Biochemist: The target is an HTH arsR-type domain-containing protein from a Thermoprotei archaeon, and the binder is a nanobody, numbered sequentially along its chain.

Target: MEMLEWSLLTRPCFWKIIRVLVRENEVNISHLLHATGLNYTVLRKCLRDMENAGIVKVYRIARLRVVVLNWRHYTIPALYDLVKAIDGRLKVSESGSEGEEGSLFRQV

Starting nanobody: QVQLVESGGGLVQPGGRLRLSCAASGFTSIPNSYQWYRQSPGTERELVAAIGRKLGITDYGDSVKGRFTISRDNAKTTVYLEMNSLKPEDTATYYCSAPLGFTRYWGRGTQVTVSS

The predicted pose of the binder on its target:
């Protein structure tokens, strides 16, 4: 059973990886190392845990391993929207944090 | 103003075929992924298919795998869902979705009805 547990959500590696995937999607391991600043051992273990939880999928394309968000998992839309809200506010946070974050307003 | 517009829905007999289209307009950049979702009355919305922008990696819901194919045009502004071997259980409203910037965009849906 693919379950997302709170213990994974408390790990900094989880959020470092998710933020890159929300921004870029379809990211290979080398790029993910560079973008997150994680060492390989930490990245590999964190990705394995995320894959076991059903948050990501890892594909082999040619000689590359490519990581994508698993849109089949029910939490992915919520995680995506949360990251967009937080990262978007950091870019426009000069005057305040109450935003016109559209993704929550436009969900059906 | 960003819009997603679905088309191609309709009434079809079991075993039939339909092709849905989702036209994206008003985007200043191409979304990193597109998704098709569907929802029947009394059920939660479920993922049907997803496709990525850069590599075109696809994924499918278990109930449609092998029968449905997601694709996009070269400009990556139109996304398609080819539906083959349709079953009554595929009856639903089908929604196109694309996250872009700080917003997830949804189409208004197109109805697919498979009569038995």
């Amino acid at each position: 059973m693919e379950m997302l547990e709170w213990s994974l959500l408390t790990r900094p590696c989880f959020w470092k990886i998710i933020r890159v995937l929300v921004r870029e999607n379809e990211v290979n391991i080398s790029h993910l190392l560079h973008a997150t600043g994680l060492n390989y051992t930490v990245l590999r273990k964190c990705l394995r845990d995320m894959e076991n939880a059903g948050i990501v999928k890892v594909y082999r394309i040619a000689r590359l391993r490519v990581v994508v968000l698993n849109w089949r998992h029910y939490t992915i839309p919520a995680l995506y929207d949360l990251v967009k809200a937080i990262d978007g506010r950091l870019k426009v946070s000069e005057s305040g944090s109450e935003g016109e974050e559209g993704s929550l307003f436009r969900q059906v | 103003q960003v819009q997603l517009v679905e088309s191609g829905g309709g009434l079809v007999q079991p075993g039939g075929r339909l092709r849905l289209s989702c036209a994206a307009s008003g985007f200043t950049s191409i979304p990193n992924s597109y998704q098709w979702y569907r929802q029947s009355p009394g059920t939660e919305r479920e993922l049907v298919a997803a496709i990525g922008r850069k590599l075109g990696i696809t994924d499918y819901g278990d109930s449609v795998k092998g029968r449905f194919t997601i694709s996009r045009d070269n400009a990556k502004t139109t996304v398609y869902l080819e539906m083959n071997s349709l079953k009554p259980e595929d009856t639903a409203t089908y929604y196109c979705s694309a996250p872009l910037g700080f917003t997830r965009y949804w189409g208004r849906g197109t109805q697919v009805t498979v009569s038995s």

How does it sit?

Structural biologist: Nothing here is measured; every structure and outcome is computed. The nanobody's CDR2 backbone, from K54 to I57, hydrogen-bonds to target E26, while L55 and I57 lie against a strand surface formed by target Y59, I61 and V66. Binder Q35, L47, A50, P99 and R104 surround target W71. Binder D59 and D62 form salt bridges with target K57 and R72. CDR1 reaches target R23 and E24, and CDR3 follows the helical stretch from target P77 to G88.

Biochemist: This design is our parent until a candidate beats it. Binder G52 in CDR2 grazes target N25 and E26, and P99 in CDR3 rests on target W71 and Y80. Is G52P with P99V likely to make the binder stickier?

Structural biologist: No, likely far less sticky. The model finds no reliable placement. Proline may strain CDR2, or valine may reshape CDR3, but the mutations can't be separated.

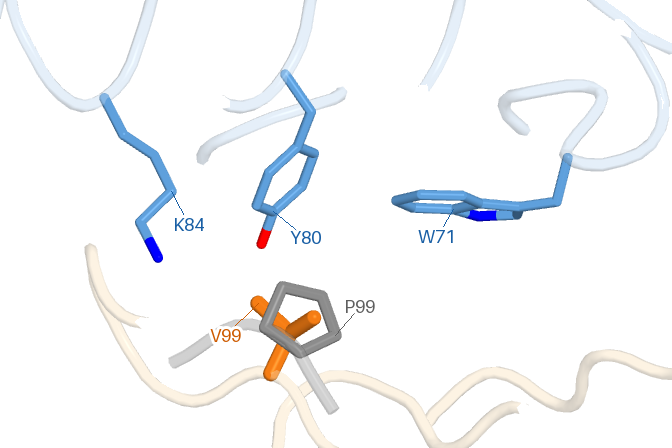
P99V near target W71, Y80 and K84, with the old side chain gray, the new one orange and target residues blue. Each close-up shows one of several predicted models, with close polar atoms joined by dashes; a bond that most other predictions lack is treated as absent in the text.

Biochemist: N32 in CDR1 hydrogen-bonds to the backbone of target R23 and touches E24. Tell me what N32D, again with P99V, does to affinity.

Structural biologist: It sharply lowers predicted affinity, leaving no trustworthy pose. Aspartate puts negative charge near target E24, though valine 99 is now common to both failures.

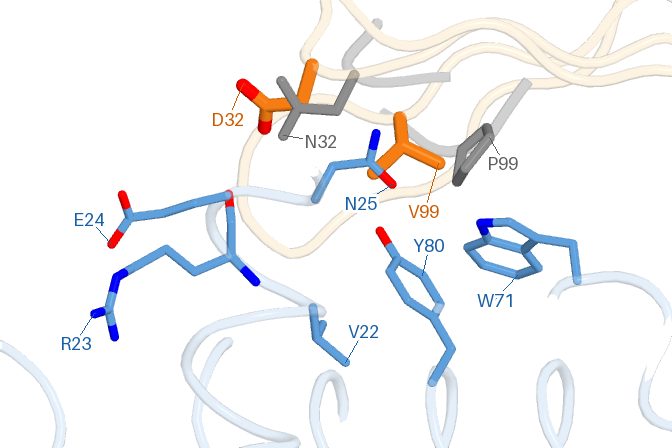
N32D and P99V with target R23, E24, W71 and Y80.

Biochemist: Binder K54 and I57 both touch target E26, and I57 also covers Y59, I61 and V66. Say what K54M with I57V does to the interaction.

Structural biologist: It greatly loosens the modelled interaction, and the docking becomes uncertain. Losing a positive charge near the glutamate could matter, as could trimming the hydrophobic cover over the strands.

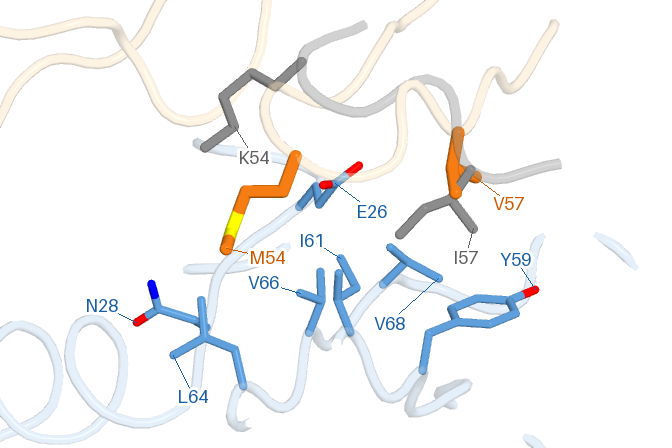
K54M and I57V with target E26, Y59, I61 and V66.

Biochemist: Does G52K with K54L, moving the lysine along the loop beside target E26, disrupt association?

Structural biologist: Yes, predicted association is badly disrupted, with no dependable pose. Net charge is preserved, so charge alone seems insufficient for this loop.

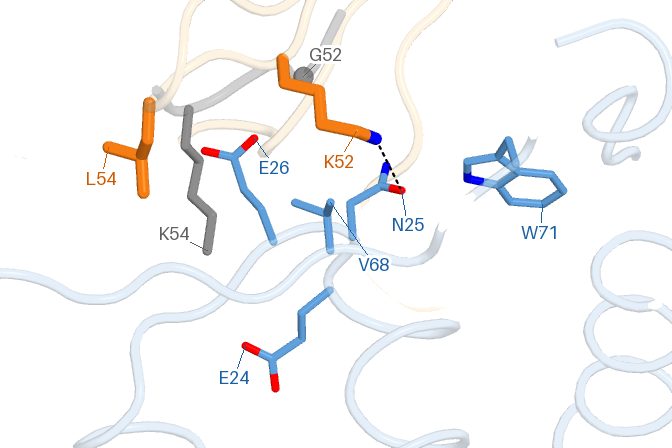
G52K and K54L with target N25, E26 and W71.

Biochemist: P99 meets target W71 and Y80, while its CDR3 neighbor T103 has no lasting contact. What's the effect of P99M with T103N on binding?

Structural biologist: Negative, by prediction, though less severely than before. The placement is again uncertain. Methionine may be too long for the space by those rings, but asparagine could contribute.

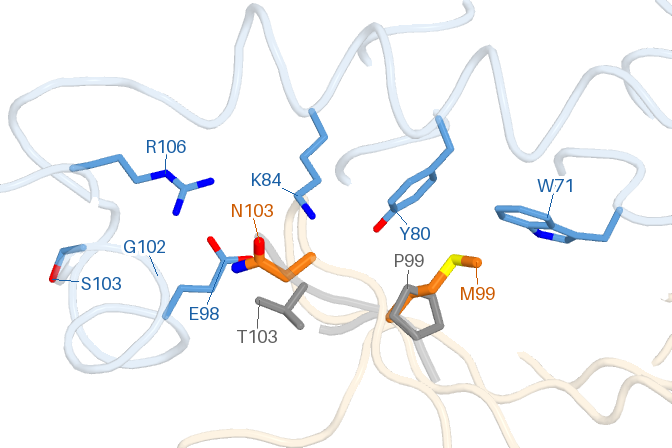
P99M and T103N with target W71, Y80 and K84.

Biochemist: S33 in CDR1 brushes target N25 and W71, and K54 sits against E26. Is the S33A, K54V variant predicted to be the better binder?

Structural biologist: No, predicted far worse, without a credible pose. Every hydrophobic replacement of K54 has fared badly, suggesting lysine suits its acidic neighbor, although each came with another mutation.

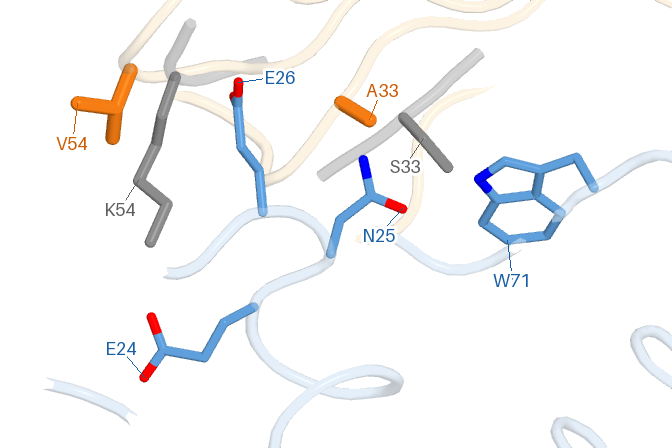
S33A and K54V with target N25, E26 and W71.

Biochemist: Is G52R alone, replacing the glycine that skims target N25 and E26, likely to make it stickier?

Structural biologist: No, likely far less sticky, and no pose is convincing. Here one mutation is responsible. Despite the nearby glutamate, the site may accommodate a long, charged side chain poorly.

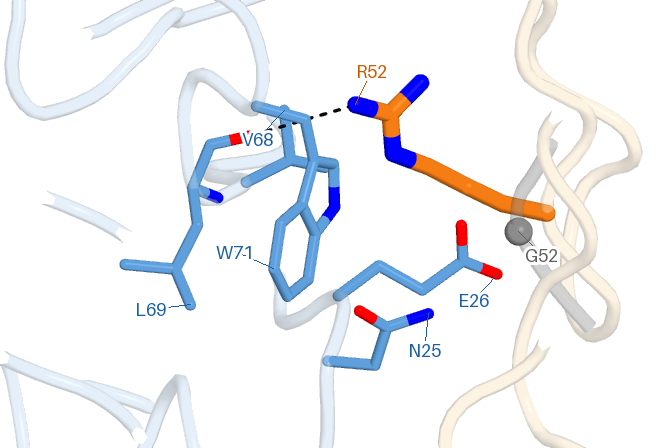
G52R with target N25, E26, V68 and W71.

Biochemist: N32 bonds to target R23, and the backbone of G101 in CDR3 bonds to target K84. What does N32T with G101M do to affinity?

Structural biologist: It leaves predicted affinity about unchanged. T32 still touches target E24, M101 only grazes K84, and binder F102 picks up target G102. Both hydrogen bonds disappear, so neither seems essential. The parent stays.

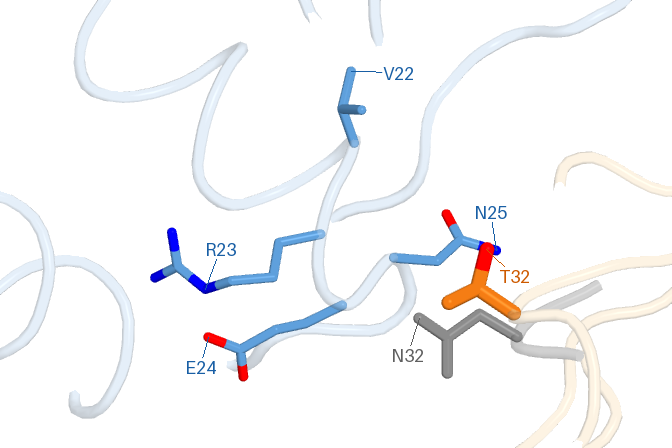
N32T with target R23, E24 and N25.

Biochemist: S33 lightly touches target N25 and W71, and G56 bonds through its backbone to target E26. Say what S33G with G56R does to the interaction.

Structural biologist: Nothing notable; the modelled interaction holds, and we keep the parent. G33 skims target N25, and binder F102 gains target D87. R56 retains the bond to E26, presumably because a backbone bond needs no particular side chain.

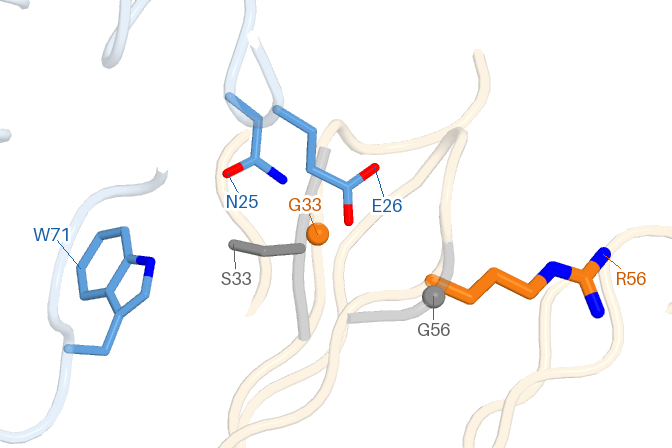
S33G and G56R with target N25, E26 and W71.

Biochemist: In CDR3, F102 lies on target G88, and R104 on target W71 and P77. Does F102H with R104Q disrupt association?

Structural biologist: Yes, severely in the prediction, with no secure placement. Both replacements offer less nonpolar surface, which may weaken packing along the helix.

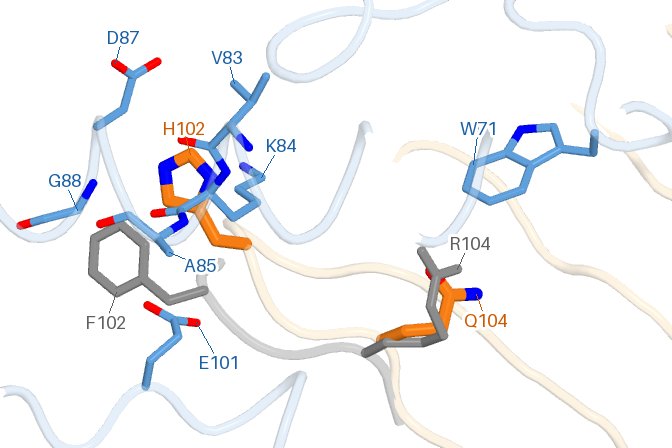
F102H and R104Q, laid onto the parent's pose, with target W71, K84, D87 and G88.

Biochemist: P99 touches target W71 and Y80, and Y105 in CDR3 makes no consistent contact. What's the effect of P99S with Y105H?

Structural biologist: Neutral, as computed, so the parent stands. The pose shifts: S99 keeps only target Y80, H105 stays unengaged, binder F102 gains target R23 and D87, and R104 gains Y80. A small polar residue apparently fits at 99.

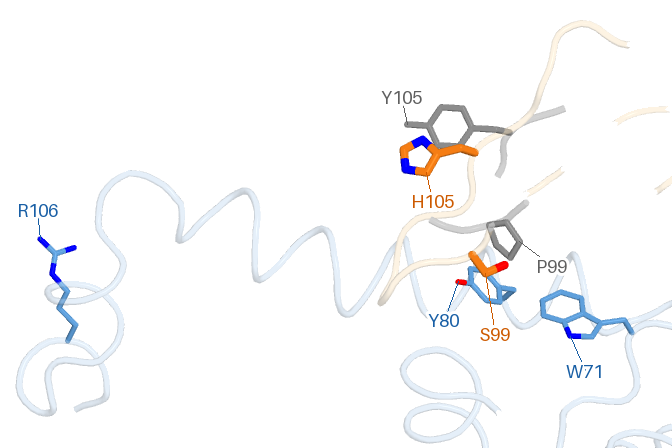
P99S and Y105H with target W71 and Y80.

Biochemist: Now P99T, beside those same target rings, with T103Y at a position lacking steady contact. Is this variant predicted to be the better binder?

Structural biologist: Yes, predicted better, and it becomes the parent. In a shifted pose, T99 touches target Y80, Y103 lies against K84, and F102 gains R23 and D87, while binder R104 largely lets go of W71 and P77. Tyrosine's ring may suit the lysine's hydrocarbon stem, but neither mutation can take the credit alone.

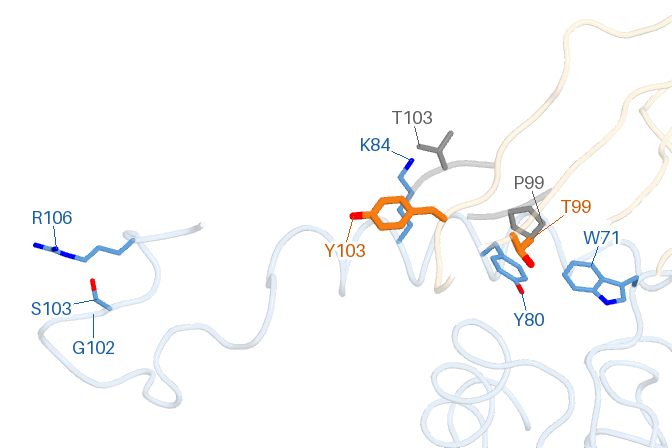
P99T and T103Y with target W71, Y80 and K84.

Biochemist: Binder L55 contacts target E26 and V66, and both it and G56 make backbone bonds to E26. Is L55I with G56P likely to make it stickier?

Structural biologist: No, likely unchanged, so neither is kept. I55 holds its bond and meets target I61 and V66. P56, lacking an amide hydrogen, loses its bond. New contacts may compensate: binder I57 reaches target V68, and G101's backbone bonds to Y80.

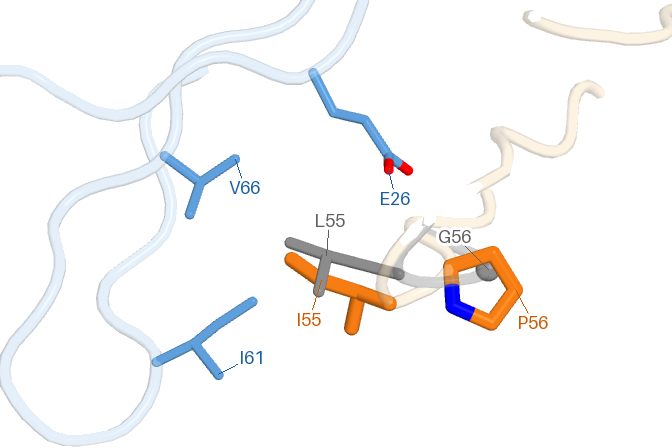
L55I and G56P with target E26, I61 and V66.

Biochemist: G52 still only grazes target N25 and E26. Tell me what G52Y does to affinity.

Structural biologist: Predicted affinity is about unchanged, and the parent remains. Y52 contacts target N25, E26, V68 and W71 and hydrogen-bonds to L69's backbone. The pose shifts, bringing CDR1 onto target N25, but binder N32 loses its R23 bond, A50 leaves W71, and L55 stops packing against E26. Gains and losses seem to cancel. Bulk alone evidently isn't forbidden at 52.

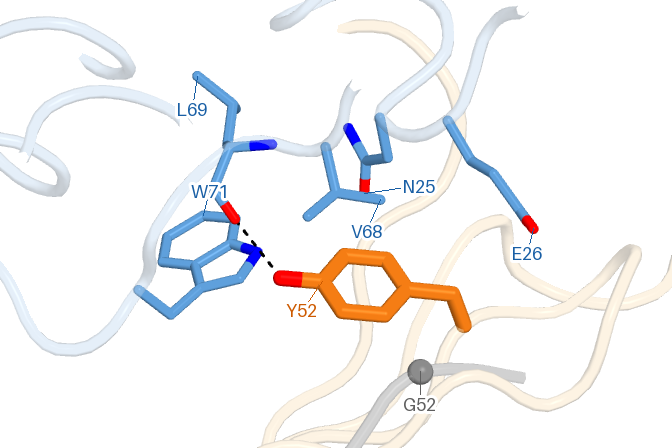
G52Y with target N25, E26, V68, L69 and W71.

Biochemist: I57 bonds to target E26 and covers Y59, I61 and V66, while Y103 leans on target K84. Say what I57P with Y103R does to the interaction.

Structural biologist: It loosens the predicted interaction drastically, and no pose is reliable. Proline could spoil both the backbone bond and the packing, and arginine could repel target K84.

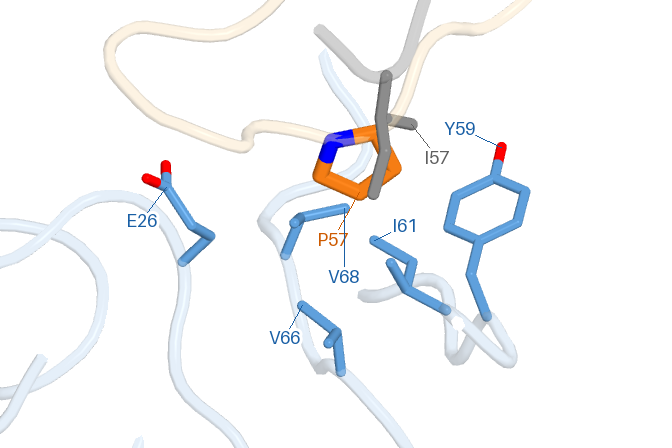
I57P with target E26, Y59, I61 and V66.

Biochemist: Does L55V alone, shortening the side chain against target E26 and V66, disrupt association?

Structural biologist: No, predicted association is promoted, and this is the new parent. V55 keeps those contacts and its backbone bond and adds target I61, though binder N32 loses its R23 bond. A compact branched side chain may fit the strands better. Isoleucine also reached I61 without a gain, but it came with G56P.

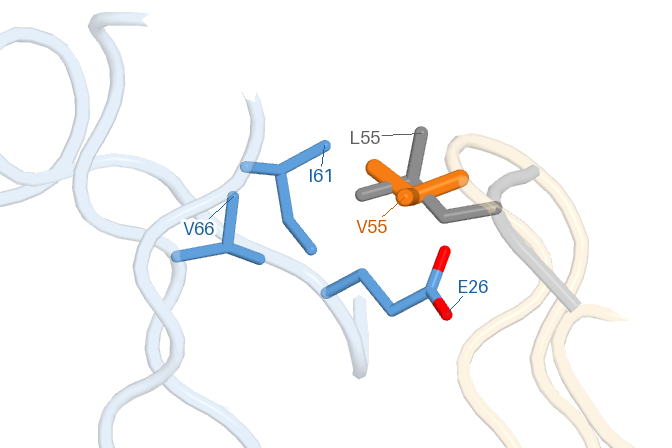
L55V with target E26, I61 and V66.

Biochemist: V55 touches target E26, I61 and V66, and T99 touches target Y80. What's the effect of V55L with T99V?

Structural biologist: Negative, strongly so in the model, with no believable pose. Leucine 55 was fine in the previous parent, which implicates valine 99. Valine resembles threonine in shape, so the hydroxyl may matter, though proline manages without one. The contacts don't explain it.

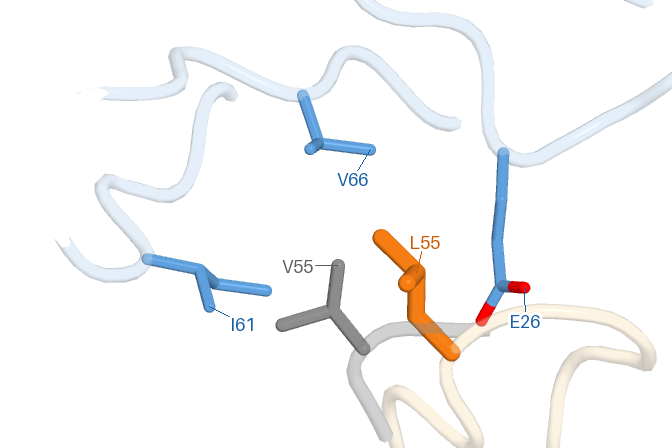
V55L with target E26, I61 and V66.

Biochemist: G52 skims target N25 and E26, and F102 now spans target R23, V83, K84, D87 and G88. Is the G52D, F102P variant predicted to bind better?

Structural biologist: No, predicted far worse, and its placement is unresolved. Aspartate may repel target E26, while proline removes a broad aromatic contact. Either could suffice.

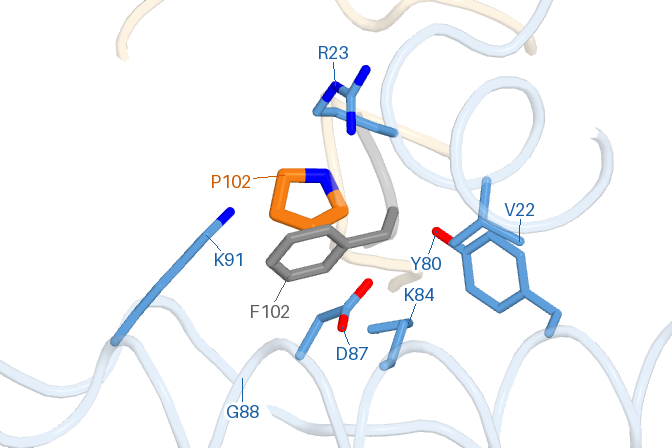
F102P with target R23, K84, D87 and G88.

Biochemist: Y103 rests on target K84, and R104 now only brushes target W71, I76 and P77. Is Y103T with R104L likely to make it stickier?

Structural biologist: Yes, likely stickier, so both are kept. T103 still meets target K84, and L104 settles against W71, P77 and Y80. Binder T99 gains target W71, W106 gains P77, and N32 recovers its R23 bond. Leucine plausibly suits that nonpolar patch better than arginine, although the mutations aren't tested separately.

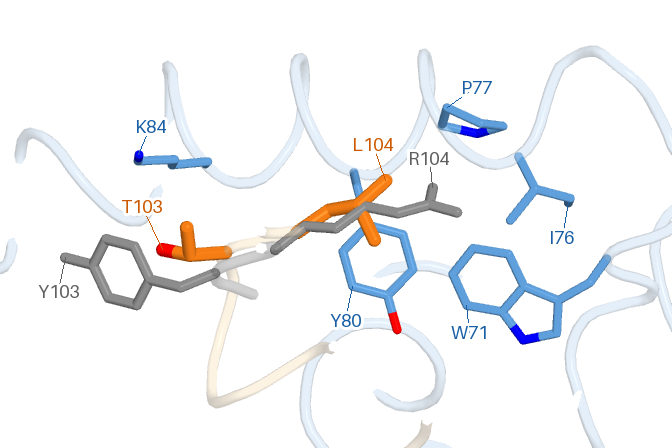
Y103T and R104L with target W71, P77, Y80 and K84.

Biochemist: Which design is best overall?

Structural biologist: That last candidate. It carries L55V, P99T and R104L, with position 103 back to threonine. It is predicted to bind far better than the start, with a confidently modelled interface.

Final nanobody: QVQLVESGGGLVQPGGRLRLSCAASGFTSIPNSYQWYRQSPGTERELVAAIGRKVGITDYGDSVKGRFTISRDNAKTTVYLEMNSLKPEDTATYYCSATLGFTLYWGRGTQVTVSS

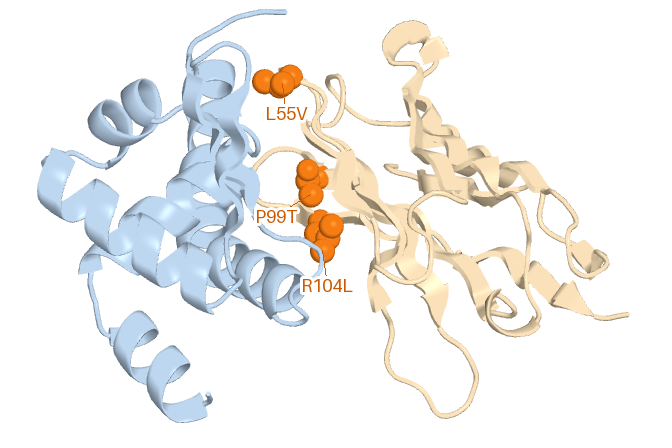
The final complex, with the target pale blue, the binder pale orange and side chains that differ from the start as orange spheres.

Biochemist: So what does this target want from a binder?

Structural biologist: The predictions favor a CDR2 backbone that hydrogen-bonds to target E26, with branched hydrophobic residues, V55 and I57, over target Y59, I61 and V66. They favor enclosing target W71, P77 and Y80, using a small residue such as threonine at binder 99 and leucine at 104, alongside Q35, L47, A50 and W106. Binder F102 supplies an aromatic face near target K84 to K91, and acidic D59 and D62 pair with target K57 and R72, though those salt bridges go untested. Binder positions 33, 56 and 101 look more forgiving.

They disfavor arginine at binder 52 and valine at 99. More tentatively, because the evidence comes from paired mutations, they argue against other charges or proline at 52, methionine at 99, hydrophobic replacements for K54, and giving up I57 or F102.